# Tuning a minibinder against an Asgard acyl-CoA-binding protein

The target is an acyl-CoA-binding protein from the Asgard group of archaea, and the binder is a 76-residue minibinder.

Target sequence: MLITINPLIRNQNYGRKYSLSKGTNEIIKNEFEDAKLRSEKLSGLSTDVQLELYGLYKQALFGDVTGDRPGRMKVRARAKYDAWTSRKGMPKETAMQEYVKLINKLENSLKK

Starting binder: SFLSLLHSPEYQELEDKIDLLNSLIESKDGKNKEEIERVYSEILSLGEKLMRKDRSKLLISAVKYAREIYEKYKSQ

Structure prediction before any mutation:
């Protein structure tokens, strides 16, 4: 019991932090993958909302924006870049959660 | 899916017309005057049509850019 308490406490503090963080990330990733599949059923979304989803999607997958801002003639490419840039600094897991939250909101709105 | 809207033929057409407008103006060929007016008018018309469906920041920015190109040309 004393050995169990000591390894459990140490493993619980160190290993629990690691295990909870890893387990939490897997739950978030699973919810994100499910939300991506659900998004395929959405229709009639405004362009601004589609770009918001796109920015969260890119932040979730790749983190902060990279590359140069497209020129003004590249209307859609520039808008996509700006949508991604607007999420700069957001952790990947947070972006996954925000994506899920937005999909849930949109699904509820379409039922009305 | 939401990504399919970003592959819209209408947005592609808008982008192509803006590119054409810029190319016609940059050629500095005085024979292009009537085509420049026609293409600019088509950009405004297409932009308005798309905005009635979905008034997005993207469309507002695109039309603003085309207007800036045209106004600079007219001031020359």
């Amino acid at each position: 019991m004393l050995i169990t308490i000591n390894p459990l406490i140490r493993n619980q503090n160190y290993g629990r932090k690691y295990s909870l963080s890893k387990g939490t990330n897997e739950i978030i990733k699973n919810e994100f993958e499910d939300a991506k599949l659900r998004s395929e059923k959405l229709s009639g979304l405004s362009t601004d909302v589609q770009l918001e989803l796109y920015g969260l999607y890119k932040q979730a997958l790749f983190g902060d924006v990279t590359g140069d801002r497209p020129g003004r003639m590249k209307v859609r490419a520039r808008a996509k870049y700006d949508a991604w840039t607007s999420r700069k600094g957001m952790p990947k897991e947070t972006a996954m959660q925000e994506y899920v939250k937005l999909i849930n909101k949109l699904e509820n709105s379409l039922k009305k | 899916s939401f990504l399919s809207l970003l592959h819209s033929p209408e947005y592609q057409e808008l982008e192509d017309k803006i590119d054409l407008l810029n190319s016609l103006i940059e050629s500095k060929d005085g024979k292009n005057k009537e085509e420049i007016e026609r293409v600019y008018s088509e950009i405004l018309s297409l932009g308005e049509k798309l905005m009635r469906k979905d008034r997005s920041k993207l469309l507002i920015s695109a039309v603003k850019y085309a207007r800036e190109i045209y106004e600079k040309y007219k001031s020359q």

The site has two main parts. One is a helical stretch of the target bearing T47, D48, Q50, L51 and Y54. The other runs from a loop containing R72 and M73 into a helix with V75, R76, A79 and K80. The binder meets them with its N-terminal loop, helix 1, helix 3 and the loop preceding helix 3.

Every structure and outcome here is computed, and none has been measured. Each mutant is compared with the parent sequence, meaning the best design up to that point.

## Around target R76 and V75

The Q12K/R55P mutant is predicted to strengthen binding and becomes the parent sequence. In binder helix 1, Q12 hydrogen-bonds to target R76, whereas K12 only grazes it. Loop position 55 hardly reaches target D48 as either arginine or proline. Binder E15 gains a hydrogen bond to the target's V75 backbone, while binder D19 and K57 lose packing. Proline may stiffen the loop, but neither mutation can be credited alone.

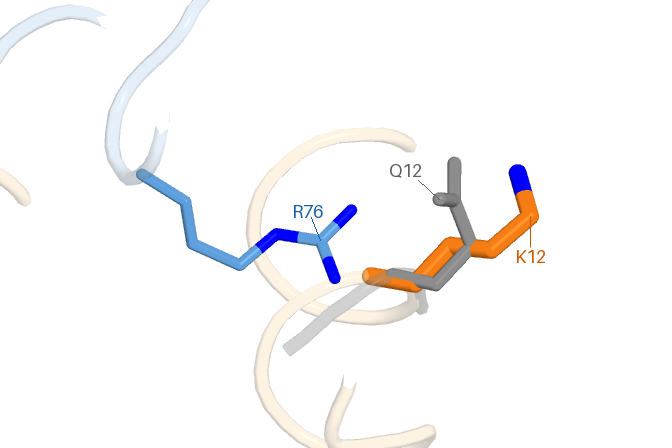
Q12K beside target R76, with the old side chain in gray, the new one in orange and target residues in blue. The close-ups each come from a single predicted structure, whose polar contacts are dashed; the text counts only contacts that most of the models share.

With L6F, the modelled interface improves, and the mutation is kept. This N-terminal loop position retains its backbone hydrogen bond to target R76 and its packing against K80, and the ring now reaches Y54 too. A broader nonpolar side chain probably covers this surface better, although binder Y11 loses a hydrogen bond to target T47.

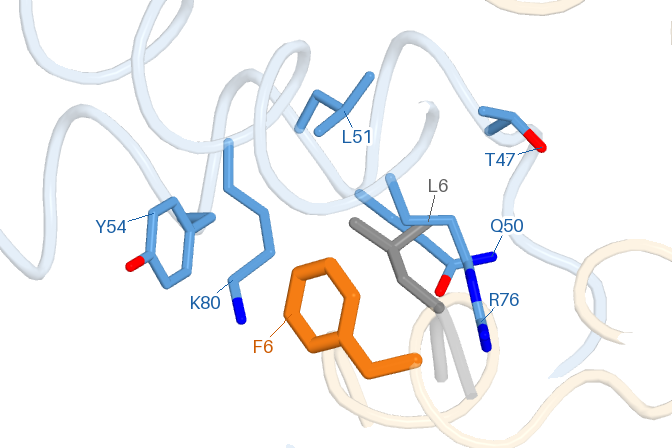
L6F with target Y54, R76 and K80 among the surrounding residues.

I18L, in helix 1, is also expected to help and is carried forward. Isoleucine just brushes target V75, and leucine brushes both V75 and M73. Such faint contacts do not explain the gain, which might instead reflect leucine's greater preference for helices.

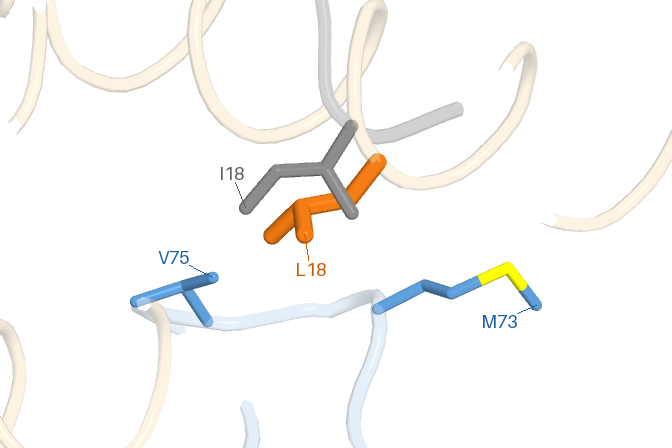
I18L near target M73 and V75.

D19Y/A62F leaves predicted binding about the same, so the parent sequence stays. Binder position 19 still lies against target M73, and position 62, in helix 3, against V75. The aromatic rings find no new partners, and contacts gained by binder F6 and L18 come with losses at S4 and L5.

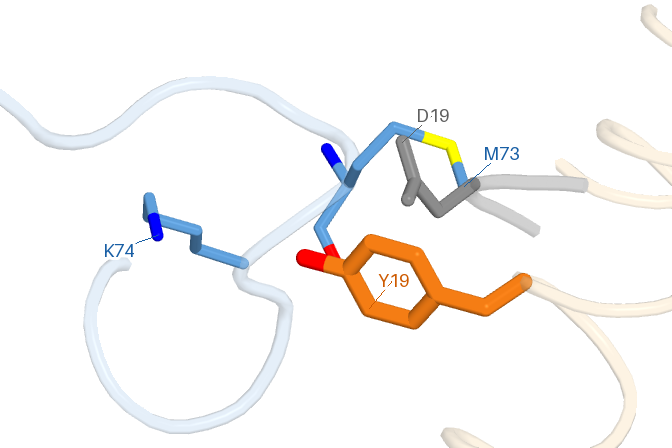
D19Y alongside target M73 and K74.

## The target's T47 helix and its surroundings

N22W/S56R is predicted to weaken binding sharply and is discarded. In the parent sequence, N22 in binder helix 1 rests on target M73, and loop residue S56 on T47. The mutant cannot be placed on the target with confidence, so its contacts are unknown. Either large side chain could be crowding a spot that suited a small one.

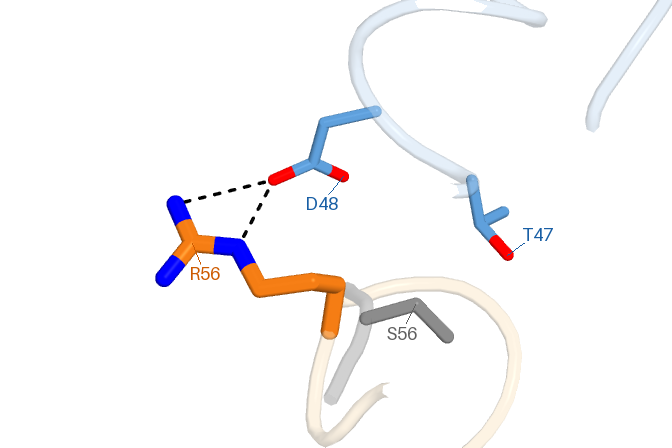
S56R next to target T47 and D48.

L5I comes out ahead in the prediction and joins the parent sequence. Both side chains touch target T47 and R76, but isoleucine gives up L51, and the backbone hydrogen bond moves from target Q50 to R76. Binder L3 takes over Y54 from F6, which now leans on R76. Branching close to the backbone seems to reseat the N-terminal loop favorably.

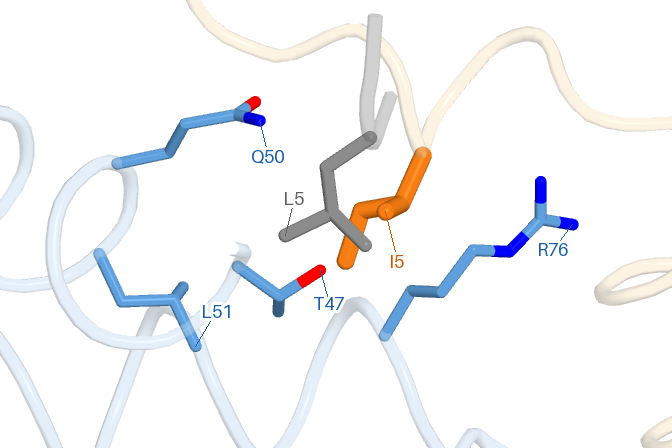
L5I among target T47, Q50, L51 and R76.

F6E/D54G is expected to hurt badly and is dropped. Beforehand, binder F6 covers target R76 and K80, while loop residue D54 sits against S46 and T47 and hydrogen-bonds to T47, including its backbone. No reliable binding arrangement emerges for the mutant. Glutamate might seem to suit two basic neighbors, but it sacrifices the ring that lay on their hydrocarbon stems. Glycine removes D54's polar side chain, so either mutation could be responsible.

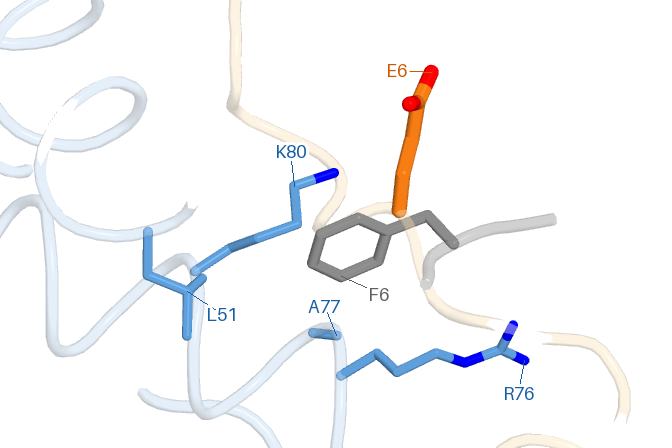
F6E laid onto the earlier design's pose, with target L51, R76, A77 and K80.

## Helix 3 and the binder's loops

The prediction for P55K/Y65I is essentially level with the parent sequence, which is retained. Binder position 55 remains at the fringe of target D48. In helix 3, Y65 spans target R72 and M73, whereas I65 reaches only R72. Binder I69 now touches both, possibly making up for the missing ring.

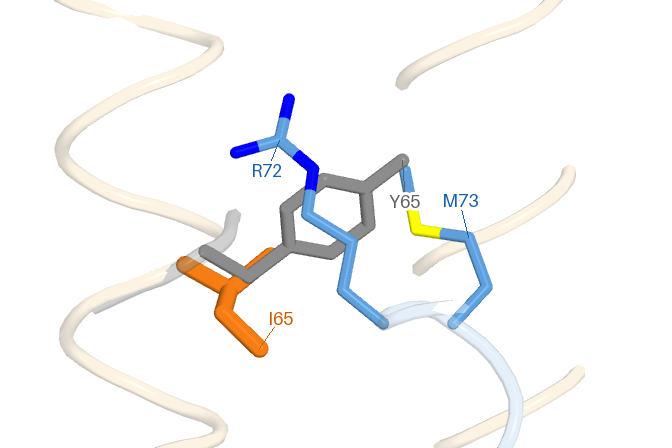
Y65I facing target R72 and M73.

With F2W/L18A, the modelled interface deteriorates severely, and neither mutation is kept. Binder F2 touches target L53 in this comparison, while W2 adds S39, Q50 and Y54 and hydrogen-bonds to S39. However, binder L3 loses Q50 and Y54, I5 loses its backbone bond to R76, and A18 has no lasting target contact. Tryptophan may displace its neighbors, or alanine may undermine helix 1 packing. More contacts at one residue need not improve the whole interface.

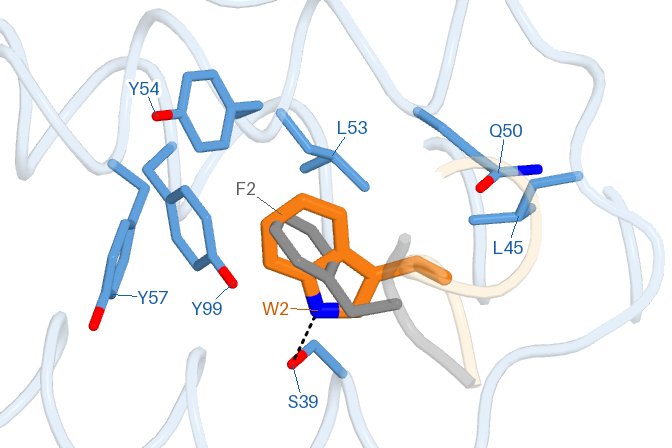
F2W with target residues including S39, Q50, L53 and Y54.

S56A/L58A is expected to enhance affinity and becomes the parent sequence. Binder A56 lies on target T47 as serine did. In helix 3, L58 presses against target T47, V75, R76 and A79, whereas A58 only skims V75 and A79. Meanwhile binder Y11 gains contact with V75, and K57 with D48. Trimming the leucine may let its neighbors settle closer, although A56 could contribute too.

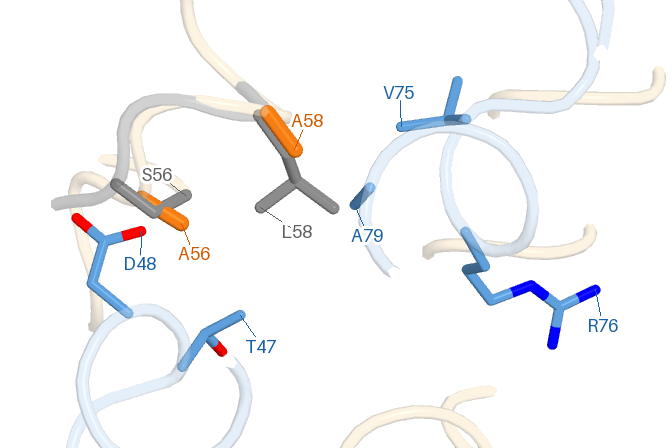
L58A and S56A with target T47, D48, V75, R76 and A79.

I5A/A62V falls far behind in the prediction and is set aside. Binder I5, here resting on target L51, shrinks to an alanine that scarcely reaches T47 and Q50. Binder V62 keeps alanine's contact with target V75, while D19 loses M73. Lost nonpolar bulk at position 5 is a plausible cause, since even phenylalanine at 62 was tolerated alongside D19Y. Still, valine is a poor helix former and may share the blame.

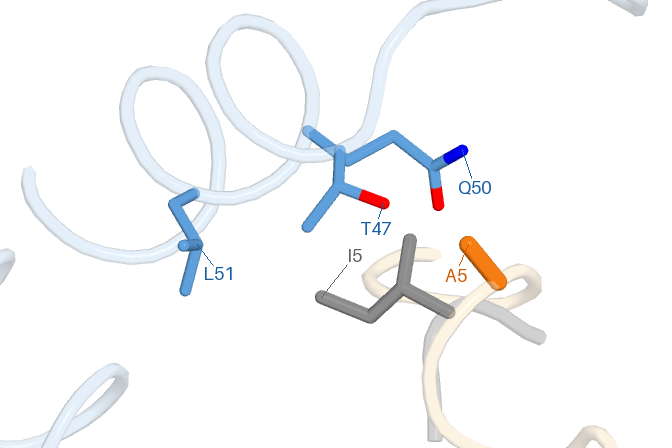
I5A near target T47, Q50 and L51.

K64E makes no appreciable difference to predicted binding and is not adopted. Neither side chain at this helix 3 position holds a contact with the target, which probably explains why reversing the charge matters so little.

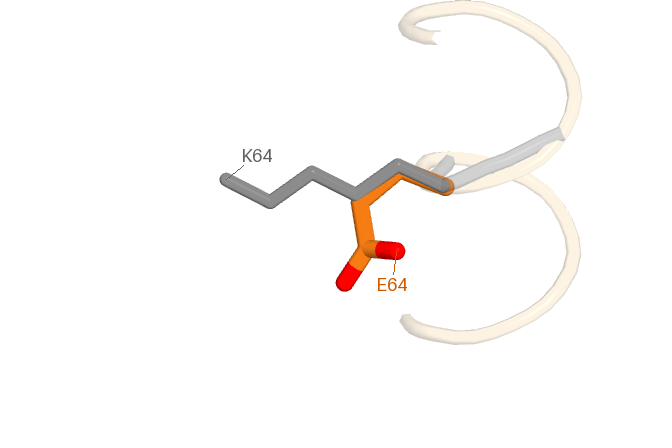
K64E, with no target residue close enough to be drawn.

## The target's Q50 region

Modelled affinity is about unchanged by S4D, so serine stays. Binder S4 hydrogen-bonds to target Q50, while aspartate makes only glancing contact. That bond appears dispensable, perhaps because water can satisfy both partners.

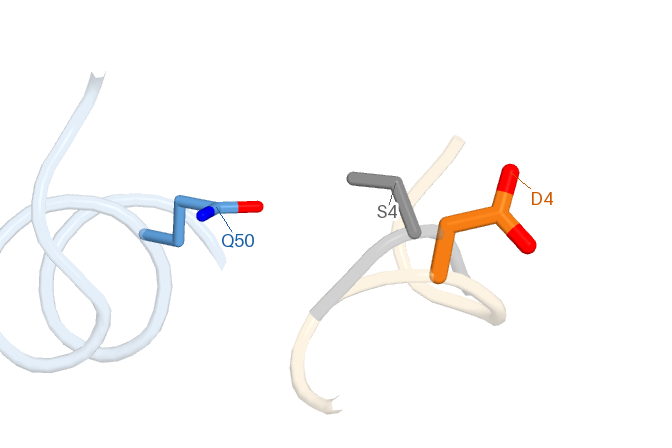
S4D beside target Q50.

I5F/F6P is expected to reduce affinity and is not carried forward. Where binder I5 touches target L51, F5 also reaches T47, R76 and A79 and makes a backbone hydrogen bond to Q50. P6 keeps the backbone bond to target R76 and the contact with K80, but no longer packs against R76. Binder S4 also loses its bond to Q50. Removing the ring at 6 or constraining the loop may outweigh the added contacts, though F5 could itself be too bulky.

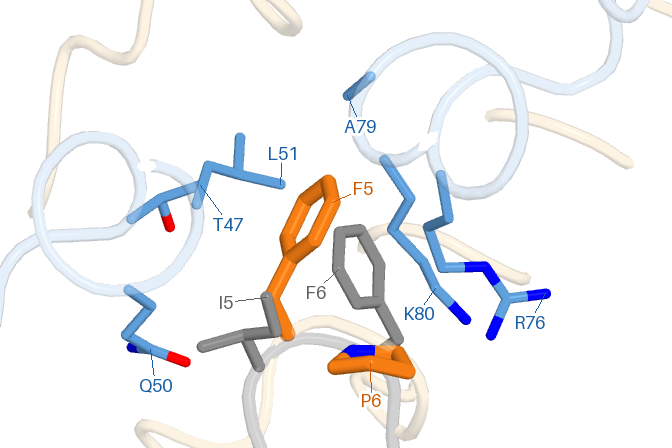
I5F and F6P amid target T47, Q50, L51, R76, A79 and K80.

## The target's R72 to R76 stretch

For D19K/Y65W the modelled interface improves, and both mutations enter the parent sequence. Binder K19 touches target M73 as aspartate did, and W65 spans R72 and M73 as tyrosine did. Binder L3 gains target K80 and A58 gains A79, while E68 loses its salt bridge to R72. The wider indole and lysine's long hydrocarbon stem may cover the methionine better, but their contributions cannot be separated.

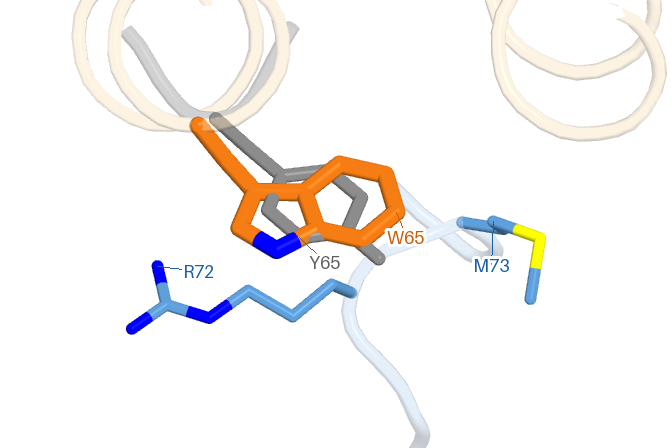
Y65W against target R72 and M73.

Y11E is predicted to weaken binding greatly and is rejected. In binder helix 1, Y11 lies across target V75 and R76, whereas glutamate holds no contact. Binder L3 and S4 lose contacts as well, although I5 gains Q50 and L51. This lone mutation suggests that the ring's packing matters more here than an extra negative charge near the arginine.

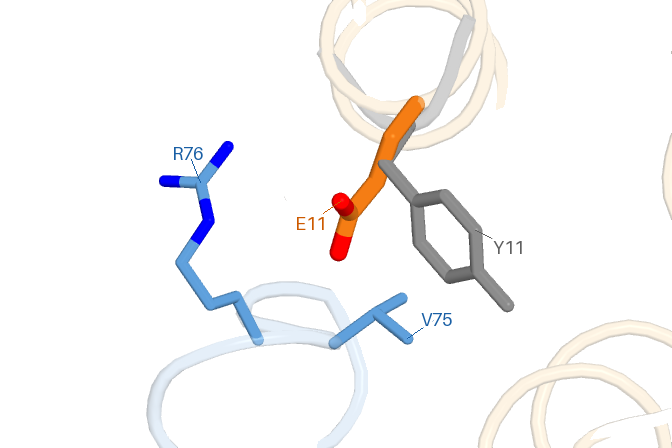
Y11E by target V75 and R76.

## What the target wants from a binder

The best design carries L5I, L6F, Q12K, I18L, D19K, R55P, S56A, L58A and Y65W. It comes out far ahead of the starting binder in the prediction, with a confidently modelled interface.

Final binder: SFLSIFHSPEYKELEDKLKLLNSLIESKDGKNKEEIERVYSEILSLGEKLMRKDPAKALISAVKWAREIYEKYKSQ

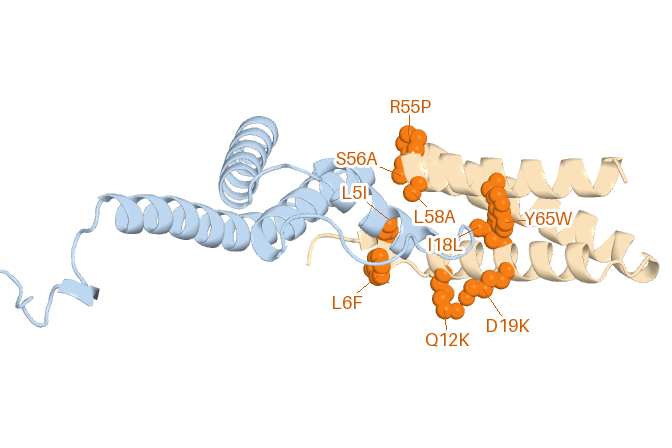
The final complex, with the target in pale blue, the binder in pale orange and side chains that differ from the start as orange spheres.

The predictions favor nonpolar cover around target V75, R76 and K80, supplied by aromatic rings at binder positions 6 and 11 and a medium-sized branched side chain at 5. Binder F2 and L3 extend this cover to target Y54, and leucine is preferred over isoleucine at binder position 18. Binder W65, K19 and N22 meet target M73, though tryptophan and lysine are supported only as a pair.

The favored design also keeps its polar links. Binder E15 forms a salt bridge with target R76 and hydrogen-bonds to the V75 and R76 backbone, while binder D54 hydrogen-bonds to target T47. Neither is tested alone. Alanines at binder positions 56 and 58 together suit the approach to target T47 and A79, whereas positions 4, 55 and 64 tolerate the alternatives tried.

Above all, the predictions argue against replacing binder Y11 with an acid. With less certainty, because the mutations come in pairs, they discourage losing the ring at binder position 6 or the aspartate at 54, shrinking 5 or 18, placing valine at 62, and adding bulk at 2, 22 or 56.